Minibinder edits against a PH domain-containing protein from Mesonia

A glutamate sits among the aromatic side chains of a largely helical site on the target, a PH domain-containing protein from Mesonia. The sequence used may be one domain of that protein. The 64-residue minibinder meets it with two helices and the loop between them. All structures and binding outcomes here are computed, and none has been checked by experiment.

Target: MNDKSQAIFLHDDEHNISHKRNTNELEHWVSHLIFIQKEINYLHKLCKAYKGKEYYFLTIELDRKNIQNQQLISTLDKYSKSRDLLNECDDMECDRLFIHHHEIYRSKYFRFISEYREIKENLFNLIT

Starting binder: MTIEERLEVVEEILRDLRKPYENFDGSPYFQDDFRLSAKYLIKLIAKLKKENERERRRRGRRRR

In silico complex, binder last:
Amino acid sequence: MNDKSQAIFLHDDEHNISHKRNTNELEHWVSHLIFIQKEINYLHKLCKAYKGKEYYFLTIELDRKNIQNQQLISTLDKYSKSRDLLNECDDMECDRLFIHHHEIYRSKYFRFISEYREIKENLFNLIT
Amino acid sequence: MTIEERLEVVEEILRDLRKPYENFDGSPYFQDDFRLSAKYLIKLIAKLKKENERERRRRGRRRR
Repeated sequence: MNDKSQAIFLHDDEHNISHKRNTNELEHWVSHLIFIQKEINYLHKLCKAYKGKEYYFLTIELDRKNIQNQQLISTLDKYSKSRDLLNECDDMECDRLFIHHHEIYRSKYFRFISEYREIKENLFNLIT
Repeated sequence: MTIEERLEVVEEILRDLRKPYENFDGSPYFQDDFRLSAKYLIKLIAKLKKENERERRRRGRRRR
């Protein structure tokens, strides 16, 4: 009993829960970014239905976001593959490293989504 | 571009964006972004239909 208590990493169950949640979350992020890629193409088409300098600038912003979206998908794919190394994590520092890296990617994902949504709302406010 | 042509474009976009949403068990953020876009596209359709109706009434009055 004492050896089991001293050998148990304090975050073993919490780390496992986090890794499962992070796996699901990552899959959902990639699916969402793939949808956004299609949506950007359609919003670009919508901008072409209108004329004016503001619509032209929005097409430029959409093109930049499309590139950032592709780069983020590629980055998250590489991160997803690197998570196979979790099978080799047997200490607290290894678990913390993966959890920390996931938080960095979460920040990048939400920043991209927030910036994209702002462009989308600017477009719809301009049209409507 | 005419009001009717714009309406056709907006309706096509809504139809085509709905397809991936209906076939996908995605994240809440994916669903929220589609719902946001659909909300605006539906509002835009209503606006374009009103503008088209007003245009038809104006043309009818000038012919009389």

Each step edits the template, meaning the best binder so far, and is judged against it.

Step 1 is Asp16Gly, in the first helix. On this target it is a probable improvement. Asp16 hydrogen bonds to the target's Tyr42 and rests against it, while glycine only grazes the target's Lys38 and Tyr42. One reading is that the bond does not repay the cost of stripping water from a carboxylate. The template now includes Gly16.

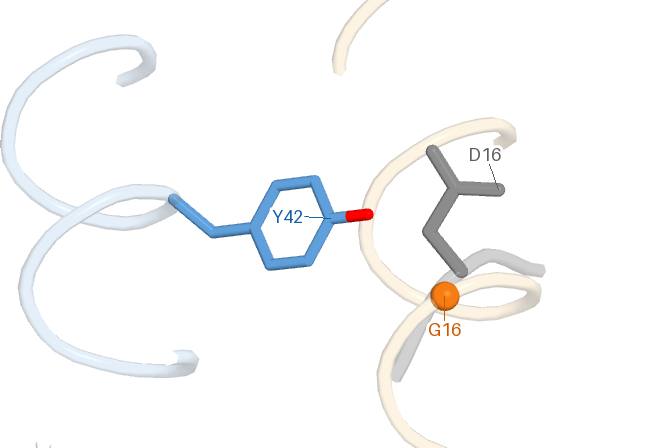
Asp16Gly beside target Tyr42, with the old side chain in gray, the new in orange and target residues in blue. The close-ups each come from a single predicted structure, whose polar contacts are dashed; the description keeps to bonds found in a majority of the models.

Once Leu17Thr + Lys47Met is introduced in step 2, the binder is predicted to be much weaker. Leu17, in the first helix, spans the target's Phe35, Glu39 and Tyr42, but the smaller, more polar threonine reaches only Phe35. In the second helix, methionine touches the target's Thr128 but cannot replace the hydrogen bond from Lys47 to the backbone of target Ile127. Either loss could matter, and the template stays.

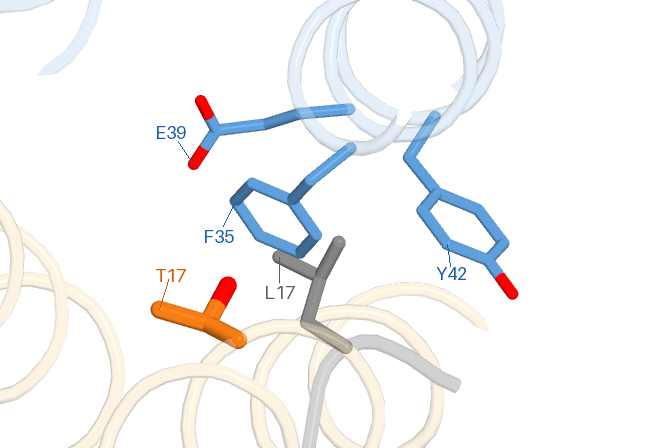
Leu17Thr with target Phe35, Glu39 and Tyr42.

Step 3 is Asp25Pro + Lys47His, after which modelled binding moves downward. Asp25, in the loop, only brushes the target's His28, and proline makes no lasting contact. Histidine, shorter than lysine, gives up the bond to the target's Ile127 backbone and finds no other partner. That loss or a stiffer loop could be responsible. Neither edit is kept.

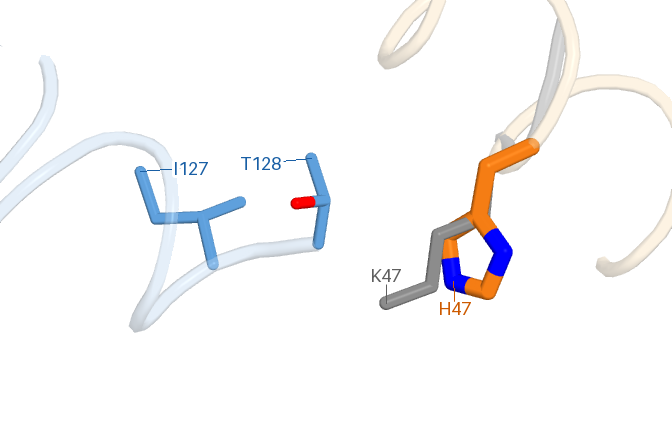
Lys47His near target Ile127 and Thr128.

In terms of predicted binding, Asp25Phe in step 4 is a setback. Like proline, phenylalanine loses the light touch on the target's His28 and has no stable contact of its own. So small a change hardly explains the result, though an exposed loop may suit a short polar side chain better. Asp25 stays.

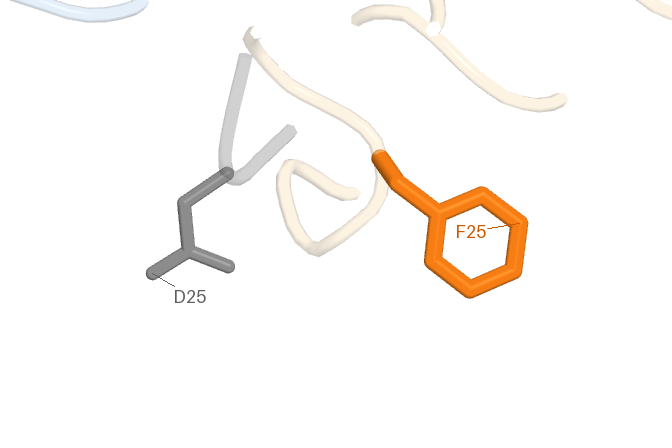
Asp25Phe, with the old binder laid onto the new pose and no target residue close enough to draw.

Step 5, Tyr40Phe in the second helix, is a probable impairment. Without its hydroxyl, the ring still lies on the target's Phe124 and also reaches Ile127. In the first helix, however, Ile13 leaves the target's Leu46, and Leu17 leaves its Glu39 and Tyr42. The local gain may come at the price of seating the other helix less well, and Tyr40 remains.

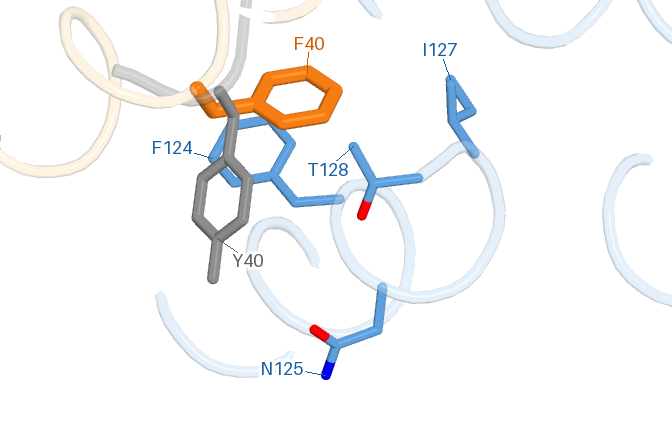
Tyr40Phe with target Phe124, Asn125, Ile127 and Thr128.

With Leu36His in step 6, the binder is expected to be weaker. Leu36, in the second helix, skims the target's Lys120 and Glu121. Histidine lies against the target's Arg117 and Glu121 and hydrogen bonds to the latter. Meanwhile the binder's Leu17 and Phe34 come off the target's Tyr42 and Phe35 respectively, and the Asp33 backbone loses its bond to target Lys120. The new polar contacts seem a poor trade, so leucine stays.

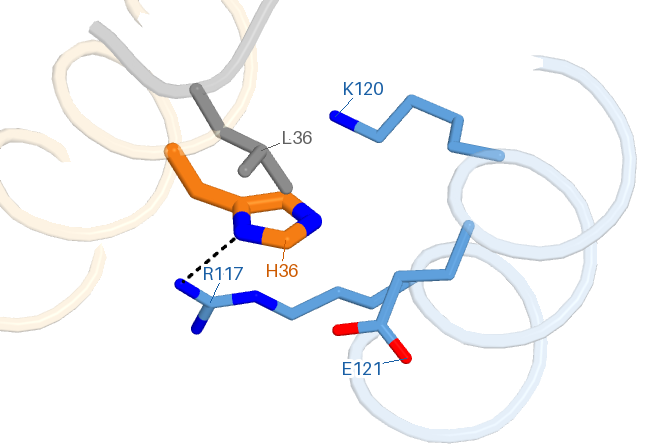
Leu36His with target Arg117, Lys120 and Glu121.

Step 7 is Leu17Tyr + Tyr40Leu, and per the model, binding falls sharply. Tyr17 keeps the target's Phe35 and Glu39, adding a hydrogen bond to the glutamate, but loses Tyr42. Leu40 still meets the target's Phe124, with a smaller side chain. The binder's Phe30 also leaves target Phe35. Crowding at 17 and thinner packing at 40 are both plausible causes, and the pair is dropped.

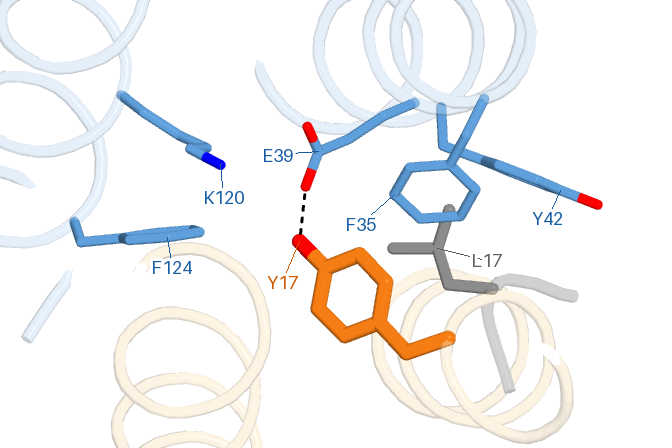
Leu17Tyr with target Phe35, Glu39, Tyr42, Lys120 and Phe124.

Arg6Gln, step 8, is a loss in computed binding relative to the template. Near the start of the first helix, Arg6 rests on the target's Tyr50 and hydrogen bonds to the backbone of its Ala49. Glutamine keeps the first contact and loses the second, suggesting that arginine's long, charged donor helps pin this end. Arg6 is retained.

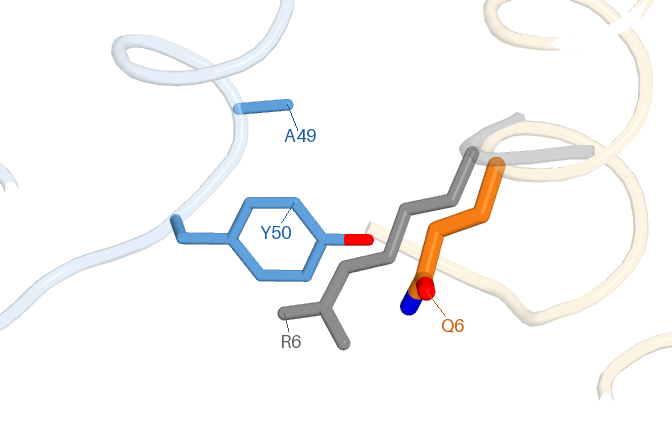
Arg6Gln with target Ala49 and Tyr50.

Step 9, Tyr29Gln + Asp33Tyr in the second helix, is probably a severe impairment. In the template, Tyr29 leans on the target's Phe110, and its backbone bonds to Arg117. Asp33 hydrogen bonds to the target's His32 and forms salt bridges with its Arg117 and Lys120. The edited binder cannot be placed reliably, so its contacts are unknown. Replacing the carboxylate with a bulky neutral ring is a likely cause, though the edits are not separated. The template is unchanged.

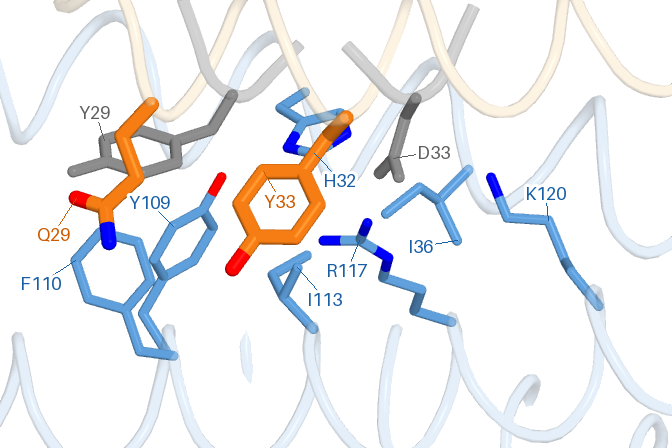
Tyr29Gln + Asp33Tyr with target His32, Ile36, Tyr109, Phe110, Ile113, Arg117 and Lys120.

Once Val10Leu enters the first helix in step 10, the binder is modelled as weaker. Valine just reaches the target's Leu46, and leucine sits firmly on it. Yet the binder's Arg6 and Lys47 both lose their hydrogen bonds to the target backbone. The extra bulk may prop this end of the interface open, and Val10 stays.

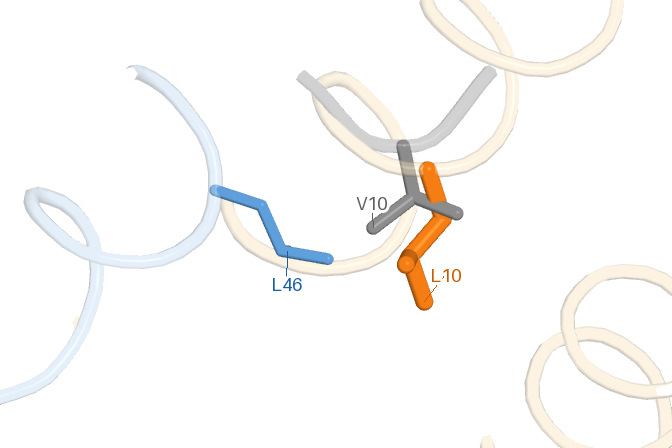
Val10Leu beside target Leu46.

After Ser37Gly in step 11, predicted binding drops steeply. From the second helix, Ser37 hydrogen bonds to both Glu39 and Lys120 of the target, as a hydroxyl can donate and accept at once. Glycine holds neither. The binder's Asp33 also loses hydrogen bonds to target His32 and Lys120, and Arg6 loses its bond to target Ala49. Serine appears to support a wider polar network and is kept.

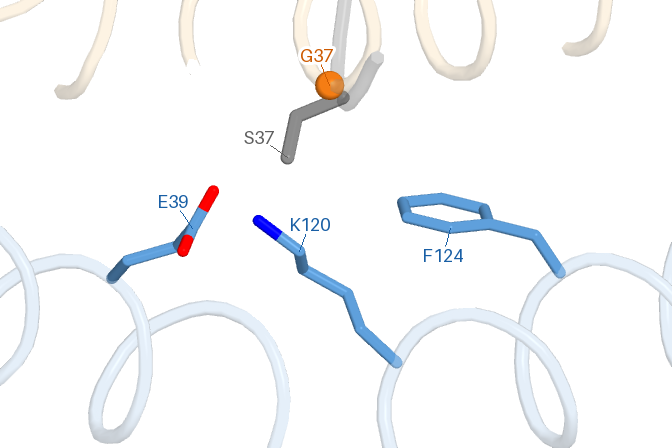
Ser37Gly with target Glu39, Lys120 and Phe124.

In step 12, Tyr29Gly improves on the template in predicted binding. The ring's contact with the target's Phe110 and the backbone bond to Arg117 give way to a backbone bond to target His32. The binder's Ser27 gains a bond to the target's His28 backbone, while Leu36 and Ser37 settle on target Lys120 and Phe124. Glycine may let the start of the second helix sit closer. The ring is evidently dispensable, which adds suspicion to Asp33Tyr in step 9. Gly29 joins the template.

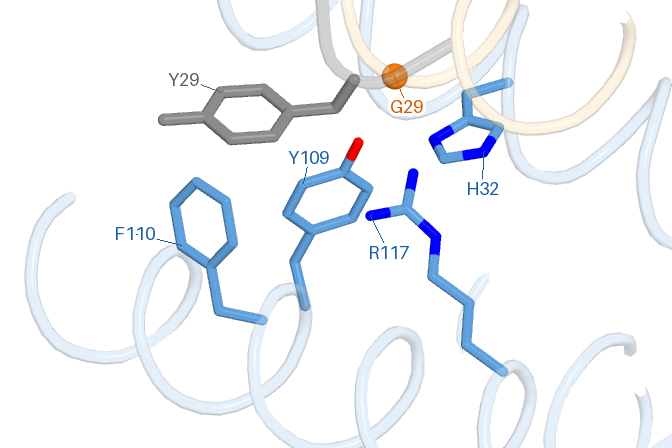
Tyr29Gly with target His32, Tyr109, Phe110 and Arg117.

Step 13, Pro20Ala + Tyr21Phe late in the first helix, is a probable improvement. Pro20 touches the target's Phe35 and Lys38, and alanine keeps only Phe35. Neither ring at 21 stays in contact with the target, so the contacts do not account for the gain. Alanine restores a backbone NH and may steady the helix, but neither edit can be credited alone. Both are carried forward.

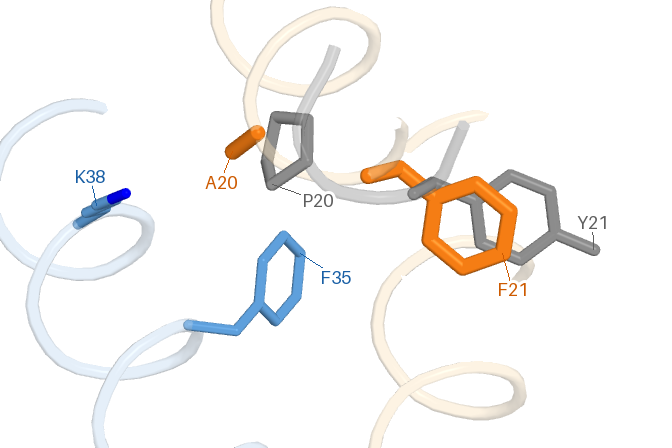
Pro20Ala + Tyr21Phe with target Phe35 and Lys38.

With Phe24Asp in the loop, step 14 gives a binder predicted to be weaker. Phe24 has no lasting target contact in this template. Aspartate hydrogen bonds to the target's Ser31, but the binder's Asp25 loses its own bond to that serine. The edit may merely swap partners while putting two negative charges side by side. Phe24 stays.

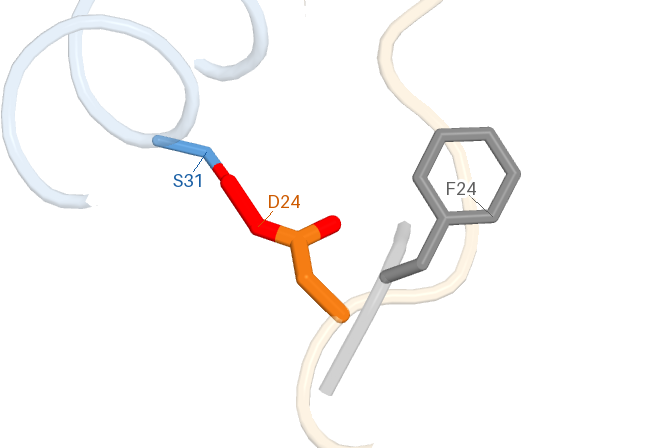
Phe24Asp beside target Ser31.

Step 15 is Met1Arg + Leu41Met, and modelled binding moves neither up nor down. At the N terminus, arginine rests on the target's Ala49 as methionine does. In the second helix, Met41 keeps the target's Phe124 and adds Leu46, while the binder's Leu17 loses target Tyr42. Packing seems to be redistributed without net benefit, and the template stands.

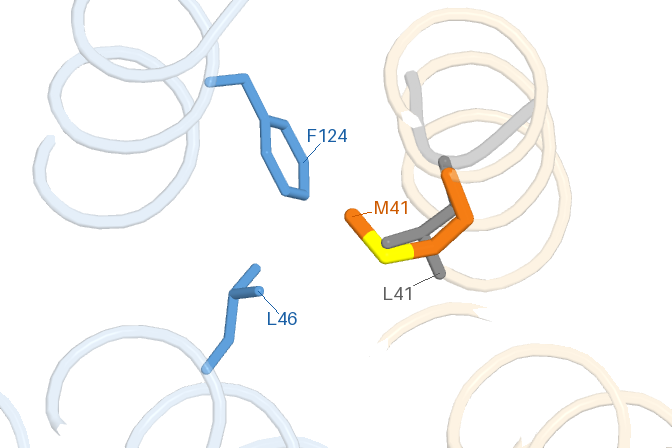
Leu41Met with target Leu46 and Phe124.

In terms of expected binding, Phe30Ile in step 16 is neither a gain nor a loss. Both side chains, early in the second helix, cover the target's Ser31, His32 and Phe35. Hydrophobic bulk appears to be enough here, with no need for a ring. The template keeps Phe30.

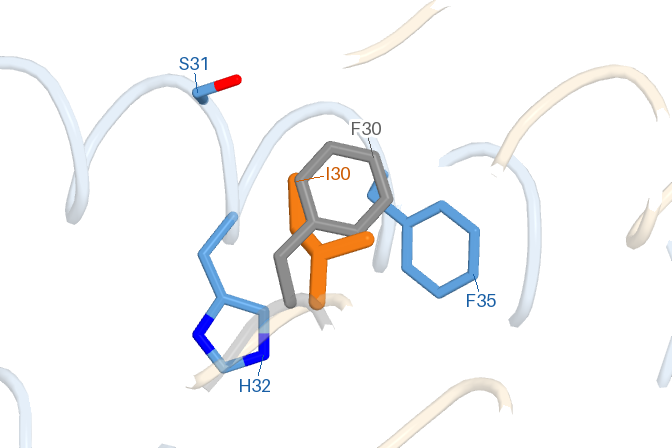
Phe30Ile with target Ser31, His32 and Phe35.

Step 17, Leu17Ile, is a probable impairment. Isoleucine touches the same target residues, Phe35, Glu39 and Tyr42, but the binder's Gly29 loses its bond to target His32 and Leu36 leaves target Glu121. As the only lone edit at 17, it suggests that leucine's particular shape matters, consistent with the pairs containing threonine and tyrosine. Leu17 remains.

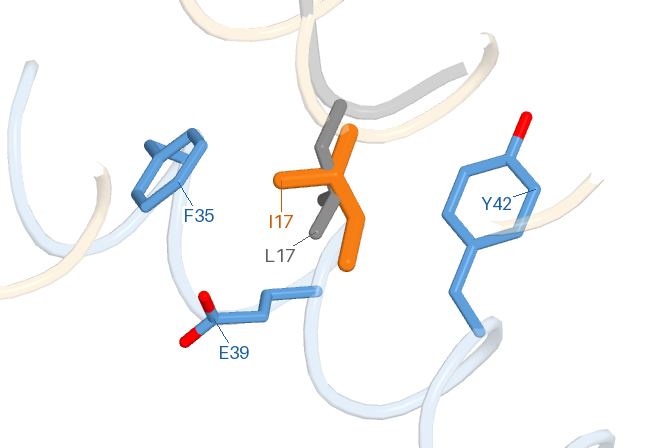
Leu17Ile with target Phe35, Glu39 and Tyr42.

The best design is the template from step 13, carrying Asp16Gly + Pro20Ala + Tyr21Phe + Tyr29Gly. Its interface is modelled with confidence, and its predicted binding is far better than that of the starting binder.

Final binder: MTIEERLEVVEEILRGLRKAFENFDGSPGFQDDFRLSAKYLIKLIAKLKKENERERRRRGRRRR

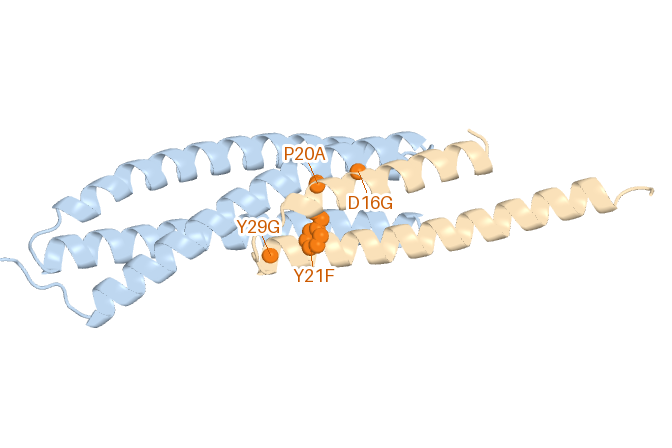
The whole final complex, with the target in pale blue, the binder in pale orange and side chains that differ from the start as orange spheres.

The predictions favor a binder with a compact polar center: serine at 37 linking the target's Glu39 and Lys120 and, on evidence from a paired edit, aspartate at 33 facing its His32, Arg117 and Lys120. Around this they favor leucine at 17 across the target's Phe35 and Tyr42, a hydrophobic residue at 30 on Phe35, and tyrosine at 40 with leucine or perhaps methionine at 41 on Phe124. Long donors to the target backbone appear to secure the edge, namely the binder's Arg6 and, less certainly, Lys47.

Glycine is preferred to the starting residues at binder positions 16 and 29, as is the combination of Ala20 and Phe21. The predictions argue against extra bulk at 10, an aromatic ring at 25, and new polar contacts at 24 or 36 that displace existing ones. On this target, an added contact is worth little in the model if the rest of the binder loses its seating.